# A minibinder for the strand edge of a dynein light chain

A tryptophan sits midway along a strand of the dynein light chain from Hepatospora eriocheir, offering a broad aromatic face to a partner. That strand, a neighbouring helix and nearby loops form the site for a 93-residue minibinder. All structures and changes in binding described here are computed predictions, not laboratory observations.

Target sequence: MGEVKKIKFKSKNVKKILLDFVLEIFANFKEESLPERVNIIKDKLDEKFDGGWNVWCGKHITGVCTYITRTFIEFEHDEVFYTIYQTYTPK

Starting binder: GKKRYIIRIYDSNYNLLEEMEFSSEEEWEKAKEKAMKEAVEIVEEKIKKGELKEENIIYGKGYLPPFPKDAEVFWIEDPKTGYAIANEFQIVN

The two are predicted to dock like this:
Amino acid sequence: MGEVKKIKFKSKNVKKILLDFVLEIFANFKEESLPERVNIIKDKLDEKFDGGWNVWCGKHITGVCTYITRTFIEFEHDEVFYTIYQTYTPK
Amino acid sequence: GKKRYIIRIYDSNYNLLEEMEFSSEEEWEKAKEKAMKEAVEIVEEKIKKGELKEENIIYGKGYLPPFPKDAEVFWIEDPKTGYAIANEFQIVN
């Protein structure tokens, strides 16, 4: 598995700099376990973008939540769904 | 001000299973990593025993009710069975 599988995005009106950053993290850590990917993505987002980030993944996730505008990212890779969003900016 | 560094672990019904307090942020950060790994190991063992199915597991890290608004939660859930583990990480001023 030396090639990145196709990532399918369903998000609209998301900040490009945020999306690019998430994709970079994912590419660097896609060989880690799902819980490790969740933890790494969360921590990197908090370091870069004001904190308050939420990251979820699983093969069977659905849901809608209140989030800060233009921060909701949803994508699928290798049949795993990821939902990422910011609910508030910590002080 | 004196900060308190706290980790709380909960079962599927939000019963508090364990509460730990640390004197420094460094010790708290190390304990957070250990707690998350232990939660994953518990789930992985249940999958090996056939009690949970890997394809149903949802992993999350973030902020959610009913936990304190400023507490970070690492969450593992199997919605098919209702099984869950929550690790709550909080700094209290």
């Amino acid at each position: 598995m030396g090639e990145v599988k196709k990532i399918k995005f369903k998000s609209k009106n998301v900040k490009k700099i945020l999306l690019d950053f998430v994709l970079e993290i994912f590419a660097n850590f896609k060989e880690e376990s799902l819980p490790e990917r969740v933890n790494i993505i969360k921590d990197k987002l908090d370091e870069k973008f004001d904190g308050g980030w939420n990251v979820w993944c699983g093969k069977h996730i659905t849901g809608v939540c209140t989030y800060i505008t233009r921060t909701f990212i949803e994508f699928e890779h290798d049949e795993v769904f990821y939902t990422i969003y910011q609910t508030y900016t910590p002080k | 001000g004196k900060k308190r560094y706290i980790i709380r672990i909960y079962d599927s019904n939000y019963n508090l299973l364990e509460e730990m307090e640390f004197s420094s942020e460094e010790e708290w950060e190390k304990a957070k990593e250990k707690a998350m790994k232990e939660a994953v190991e518990i789930v992985e063992e249940k999958i090996k025993k056939g009690e949970l199915k890997e394809e149903n597991i949802i992993y999350g890290k973030g902020y959610l009710p009913p936990f304190p608004k400023d507490a970070e939660v690492f969450w593992i859930e199997d919605p098919k069975t209702g099984y869950a583990i929550a690790n709550e990480f909080q700094i209290v001023n």

The binder's third strand pairs with the target strand carrying that tryptophan, W56, while its first helix and fourth strand face the target helix. Each mutant is built on the reference, the best design so far, and compared with it. Residues belong to the binder unless attributed to the target.

## The helix and the pairing strand

E33A/L52I/K69P alters a helix glutamate near the like-charged target D43, a loop leucine without lasting contacts, and a loop lysine that makes a backbone hydrogen bond to target Y88. Computed binding goes up, and this mutant becomes the reference. P69 now rests against target P90, while A33 and I52 make no regular contact. Relief of charge repulsion and a stiffer loop are both plausible reasons.

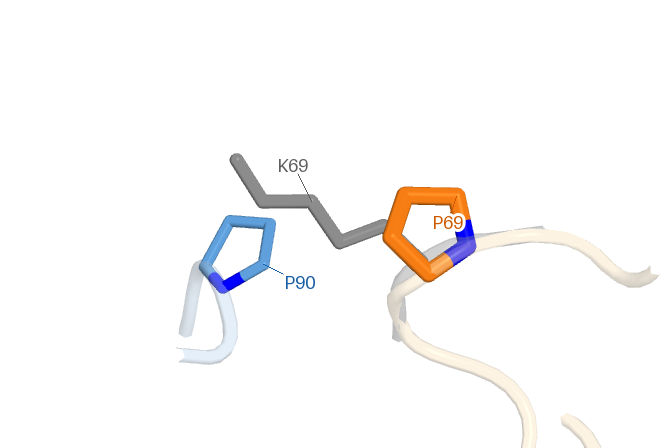
K69P beside target P90, with the old side chain gray, the new one orange and target residues blue. These views use one predicted model apiece and draw its polar contacts as dashes; the description keeps to bonds found in a majority of the models.

In N56A/I58V/Y59R, N56 only grazes target H60, but I58 lies against target W56, and Y59 covers target L34, P35 and C57, pairing with the last through its backbone. The mutant scores far below the reference. The model cannot place it reliably, perhaps because a charged arginine and a shorter valine serve this nonpolar patch poorly.

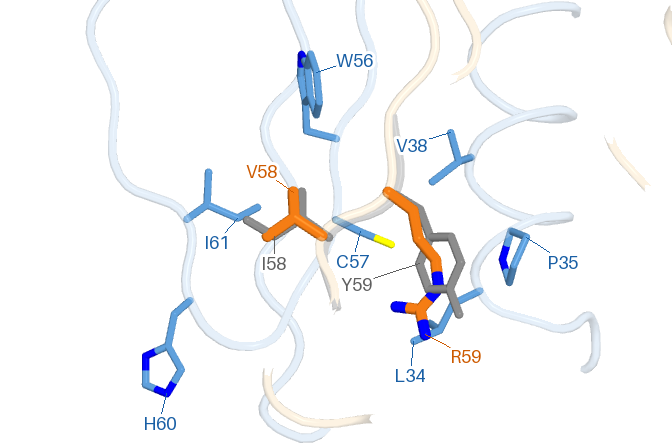
Y59R and I58V with target L34, P35, W56 and C57.

K61Y/W75G replaces two interface side chains. K61 hydrogen-bonds to target N39, lies along target N39 and K42, forms a salt bridge with target D43 and pairs with the backbone of target V55. W75 leans on target W56. Computed binding drops steeply, and no dependable binding mode emerges. Losing either the charge pair or the aromatic contact could be responsible, and glycine may also weaken the fourth strand.

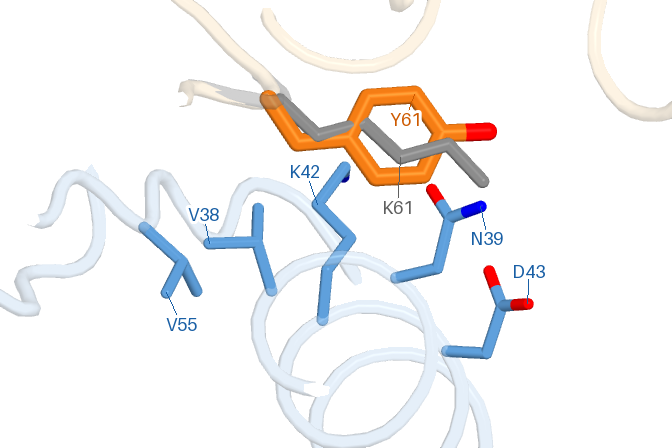
K61Y with target N39, K42, D43 and V55.

## Around the target helix and its neighbouring loops

I57A/Y63L/P69F changes three loop residues. I57 brushes target C57 through K59, and P69 meets target P90. Y63 touches target K42, G52 and T89, hydrogen-bonding to target K42 and, through the backbone, target N54. The score is essentially unchanged, so the reference stays. L63 keeps only the backbone bond, F69 settles against target Y88, and A57 remains peripheral. The tyrosine side chain seems dispensable, unless F69 compensates.

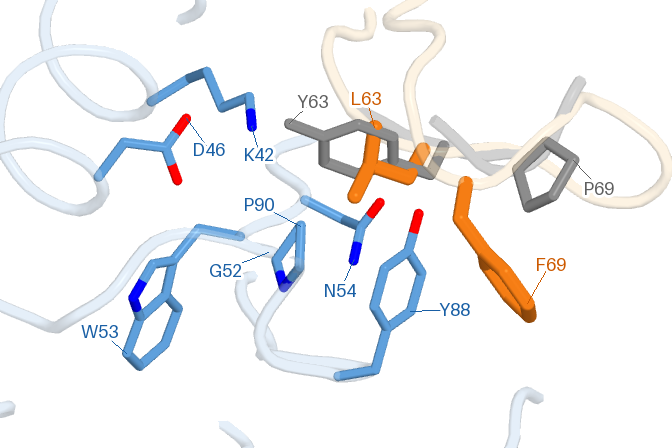
Y63L and P69F with target K42, G52, N54, Y88 and P90.

Y59W/K61G/G62Y enlarges the ring over target L34 and P35, removes the lysine bridging to target D43, and replaces a glycine that skims target K42, W53 and N54. This mutant is inferior by the score. W59 retains the tyrosine's contacts and Y62 reaches target N54 and W56, but G61 keeps only its backbone pairing. Y63 also loses its bond to target K42, and L64 leaves target W56. The added aromatic bulk apparently cannot offset these losses.

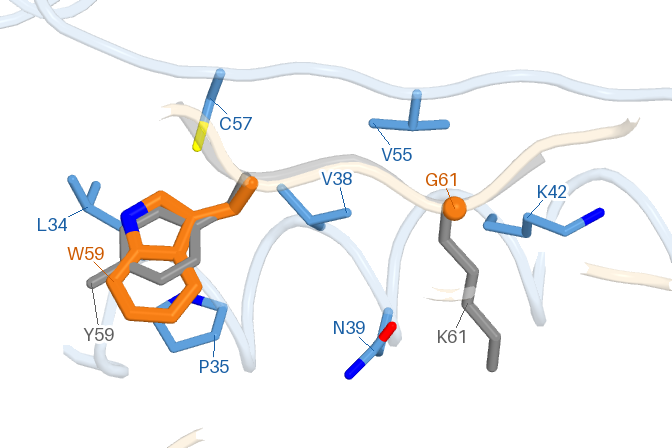
Y59W and K61G with target L34, P35, N39, K42 and V55.

V40W/Y63T takes a helix valine that sits against target P35, along with the tyrosine beside target K42. Computed binding goes down. W40 still meets target P35, and T63 keeps the backbone bond while adding hydrogen bonds to target N54 and T87. Since leucine was tolerated at 63, crowding by W40 is a reasonable suspicion, though threonine may contribute.

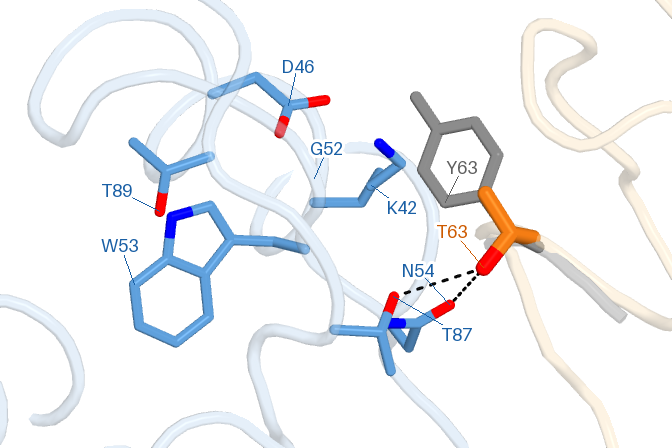
Y63T with target K42, N54, T87 and T89.

Y59T/K61M changes both strand residues that pair with the target backbone, whose side chains reach target P35 and D43, respectively. The result falls far below the reference, and its position on the target is uncertain. Threonine probably covers too little of the nonpolar patch, while methionine has roughly lysine's reach without its charge.

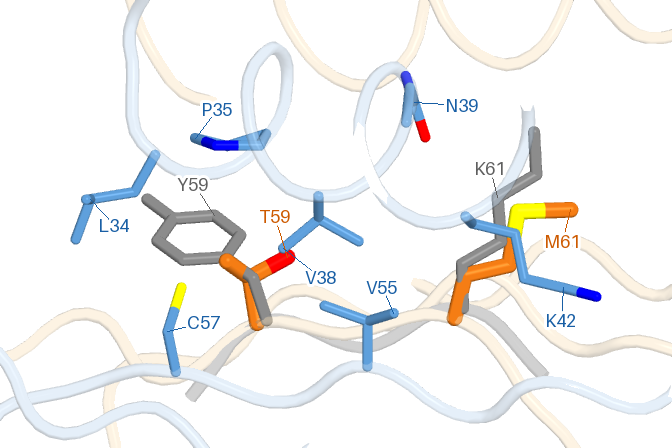
K61M and Y59T with target L34, P35, N39, K42 and C57.

K61L/N87I swaps the same lysine, partner to target N39 and D43, and a loop asparagine with no regular contact. The mutant scores below the reference. L61 preserves the backbone pairing and still lies along target N39 and K42, but the side-chain hydrogen bond and salt bridge are gone. M36 also leaves target N39, and Y63 no longer rests on target K42. As I87 stays uninvolved, the lysine's polar tip is the likelier loss.

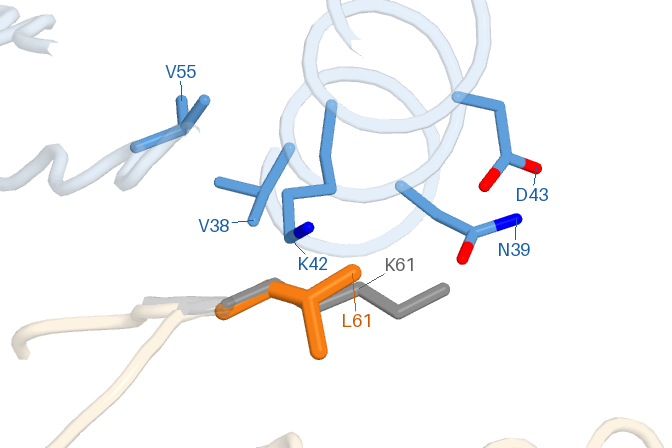
K61L with target N39, K42, D43 and V55.

E55A/D70E/W75H combines two fringe positions, E55 near target K59 and H60 and D70 near target P90, with the tryptophan on target W56. Computed binding goes down sharply. The model finds no trustworthy arrangement. Histidine is smaller and more polar than tryptophan, so a poorer contact with target W56 is a plausible cause, though it is not isolated here.

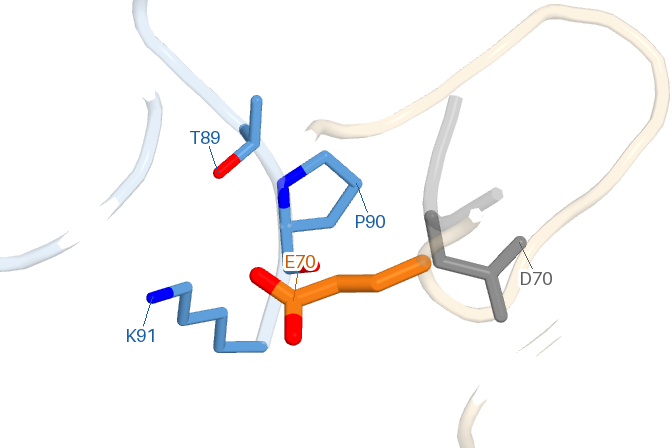
D70E near target T89, P90 and K91, with the mutant laid onto the earlier design's pose.

## The outer loops and the fourth strand

P68G/E77R alters a loop proline and a fourth-strand glutamate, neither in sustained contact with the target. The mutant is far superior by the score and becomes the reference. Neither new residue engages the target, but M36 gains target E36, and E55 settles against target K59 and H60. Meanwhile, I58 loses target W56, Y63 loses target K42, and Y59 stops resting on target C57 while keeping its backbone bond. These shifts do not clearly explain the gain; loop freedom or altered charge may act indirectly.

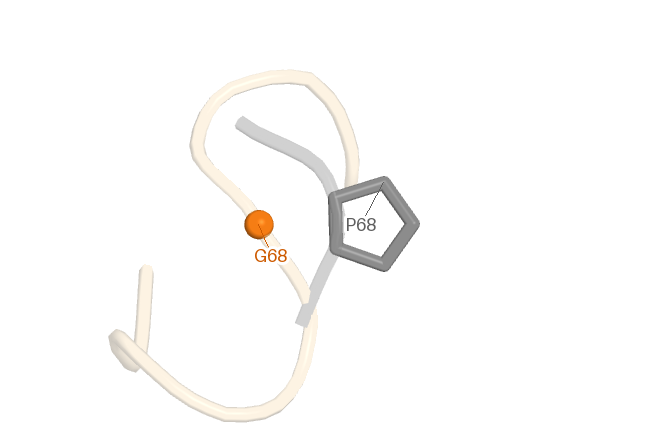
P68G, with no target residue close enough to be drawn.

K53E/I57V reverses the charge of a lysine without steady partners and shortens the isoleucine skirting target C57 through K59. Computed binding holds level, and the reference is kept. E53 finds no partner and V57 stays marginal, so the target seems to ask little of either.

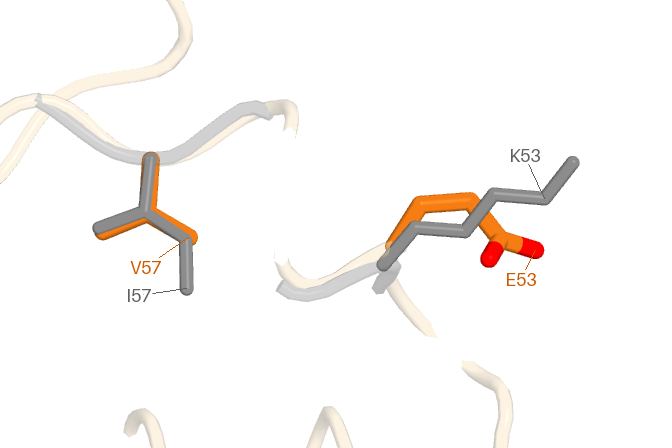
I57V and K53E, with no target residue near enough to show.

In P79I/A84K, the proline touches target H60 and makes a backbone hydrogen bond to target T62, while the alanine has no regular contact. The mutant scores about even, and is not carried forward. I79 keeps target H60 but loses the hydrogen bond, K84 gains nothing, and M36 leaves target E36. That bond appears not to be essential.

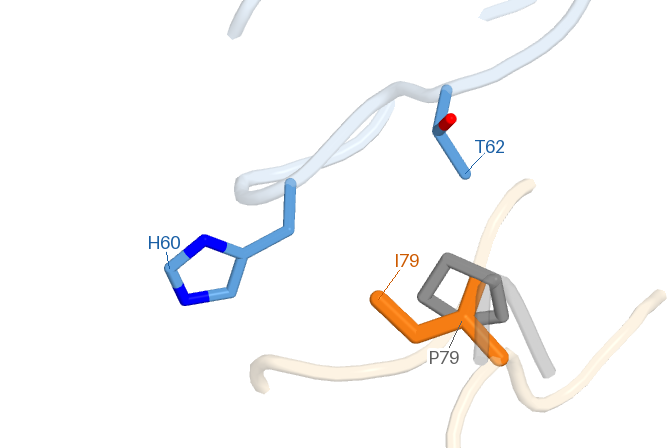
P79I with target H60 and T62.

A84K/N87L changes two loop residues that have no lasting hold on the target. The score hardly moves, leaving the reference in place. Both new side chains stay uninvolved. Y59 and P69 regain target C57 and P90, respectively, while M36 loses target E36 and E55 loses target K59 and H60, suggesting that these contacts can be traded cheaply.

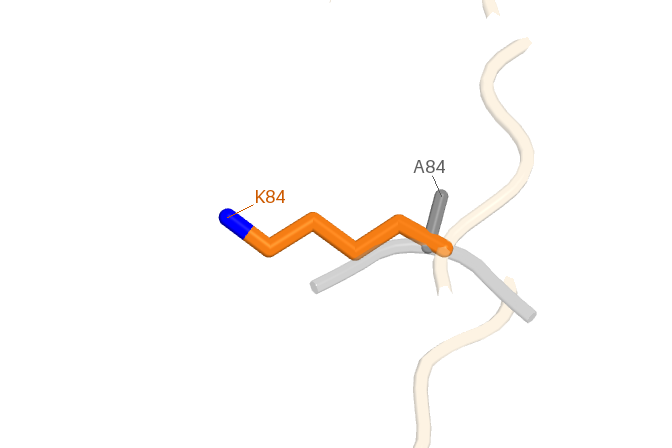
A84K, with no target residue within drawing range.

## The pairing strand and its flanks

I57Y/G60W adds large rings at the isoleucine skirting target C57 through K59 and at a strand glycine that just reaches target V38, V55 and W56. Computed binding goes down. W60 hydrogen-bonds to target N54 and meets target W56, Y57 stays marginal, and E54 gains target S33 and L34. However, M36, E55 and F74 lose target E36, H60 and P35, respectively. The extra bulk may push the binder out of its preferred seat.

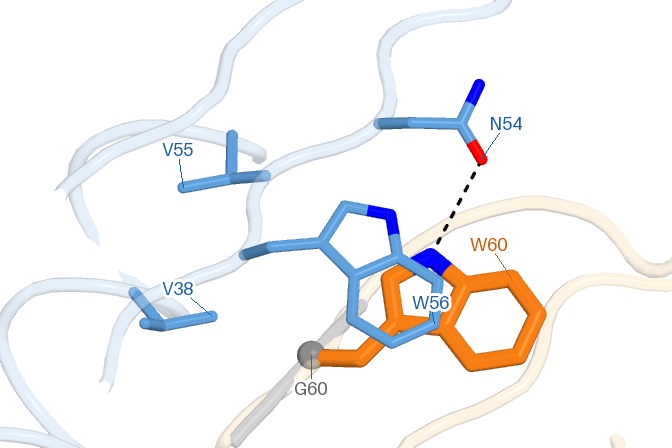
G60W with target V38, N54, V55 and W56.

Y14E/P79I/E88Q pairs the proline at target H60 and T62 with two residues lacking regular contacts. The mutant is far inferior by the score. I79 touches target H60, I61 and T62 without the hydrogen bond, while E14 and Q88 remain unengaged. The contacts do not explain the drop. Because P79I was tolerated earlier, Y14E or E88Q may disturb the binder's own fold.

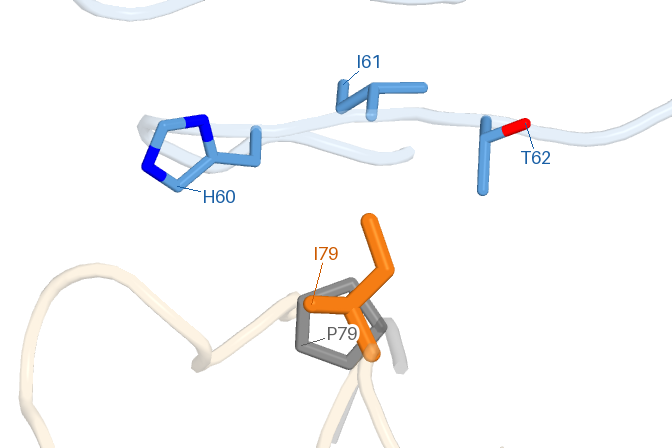
P79I with target H60, I61 and T62.

V40E/Y63W replaces the valine on target P35 and the tyrosine that now touches target G52 and bonds through its backbone to target N54. Computed binding goes down by a wide margin. E40 still meets target P35, and W63 keeps only the backbone bond. A carboxylate against a nonpolar proline is probably costly, although the larger ring at 63 may share the blame.

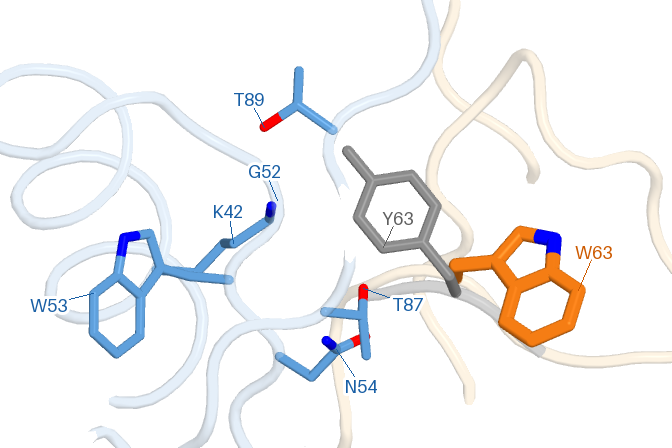
Y63W with target K42, G52, N54 and T89.

E55K/I57S reverses the charge resting on target K59 and H60 and puts a small polar residue at the marginal isoleucine. The mutant scores on a par with the reference, which stands. K55 instead forms a salt bridge and hydrogen bond with target D78 and touches target V80, while S57 pairs with the backbone of target K59. E44 and E54 gain bonds to target S33 and L34, respectively, but M36 loses target E36 and P79 loses target H60. The exchange appears to balance out.

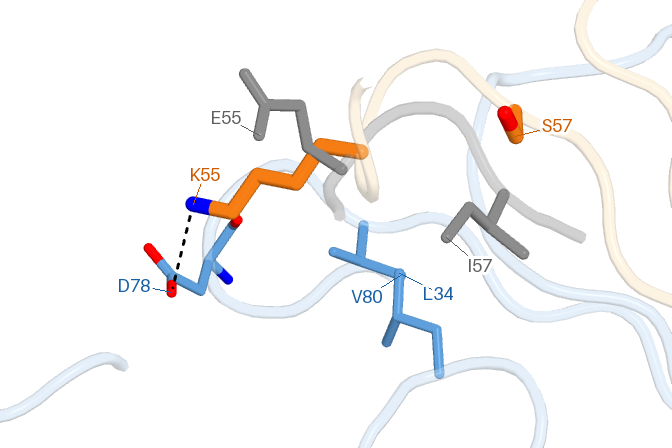
E55K and I57S with target L34, D78 and V80, the old binder laid onto the new pose.

## What the target wants

The best design carries E33A/L52I/P68G/K69P/E77R. It scores far above the start, and its interface is predicted with confidence.

Final binder: GKKRYIIRIYDSNYNLLEEMEFSSEEEWEKAKAKAMKEAVEIVEEKIKKGEIKEENIIYGKGYLPPFGPDAEVFWIRDPKTGYAIANEFQIVN

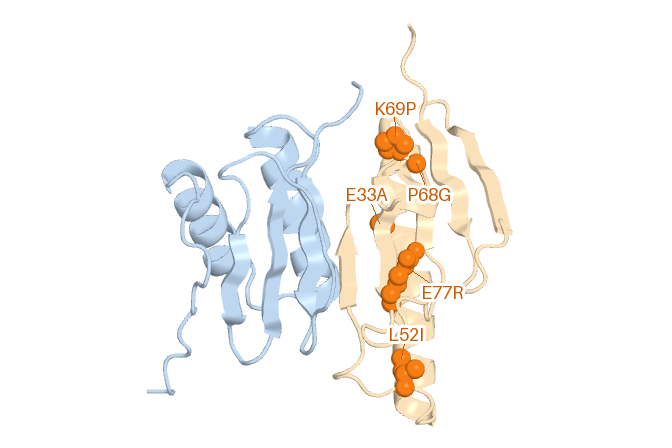
The final complex, with the target pale blue, the binder pale orange and side chains that differ from the start as orange spheres.

The predictions favor a strand that pairs with target C57 and V55 through positions 59 and 61. They favor tyrosine at 59 over target L34 and P35, lysine at 61 reaching target N39 and D43, tryptophan at 75 against target W56, and a compact nonpolar residue at 40 beside target P35. Every mutant altering one of these scores lower, though always with other mutations present. M36 and F74 add nonpolar contact with the target helix, and E72 forms a salt bridge with target K42.

Positions 53, 55, 57, 79 and 84 appear more forgiving, and 63 accepts leucine. The modelled gains come from the periphery, with A33/I52/P69 and G68/R77 each favored as a set. The predictions argue against removing the charge at 61, shrinking the rings at 59 or 75, placing charge or bulk at 40, crowding position 60, and assuming that residues outside the interface are free to change.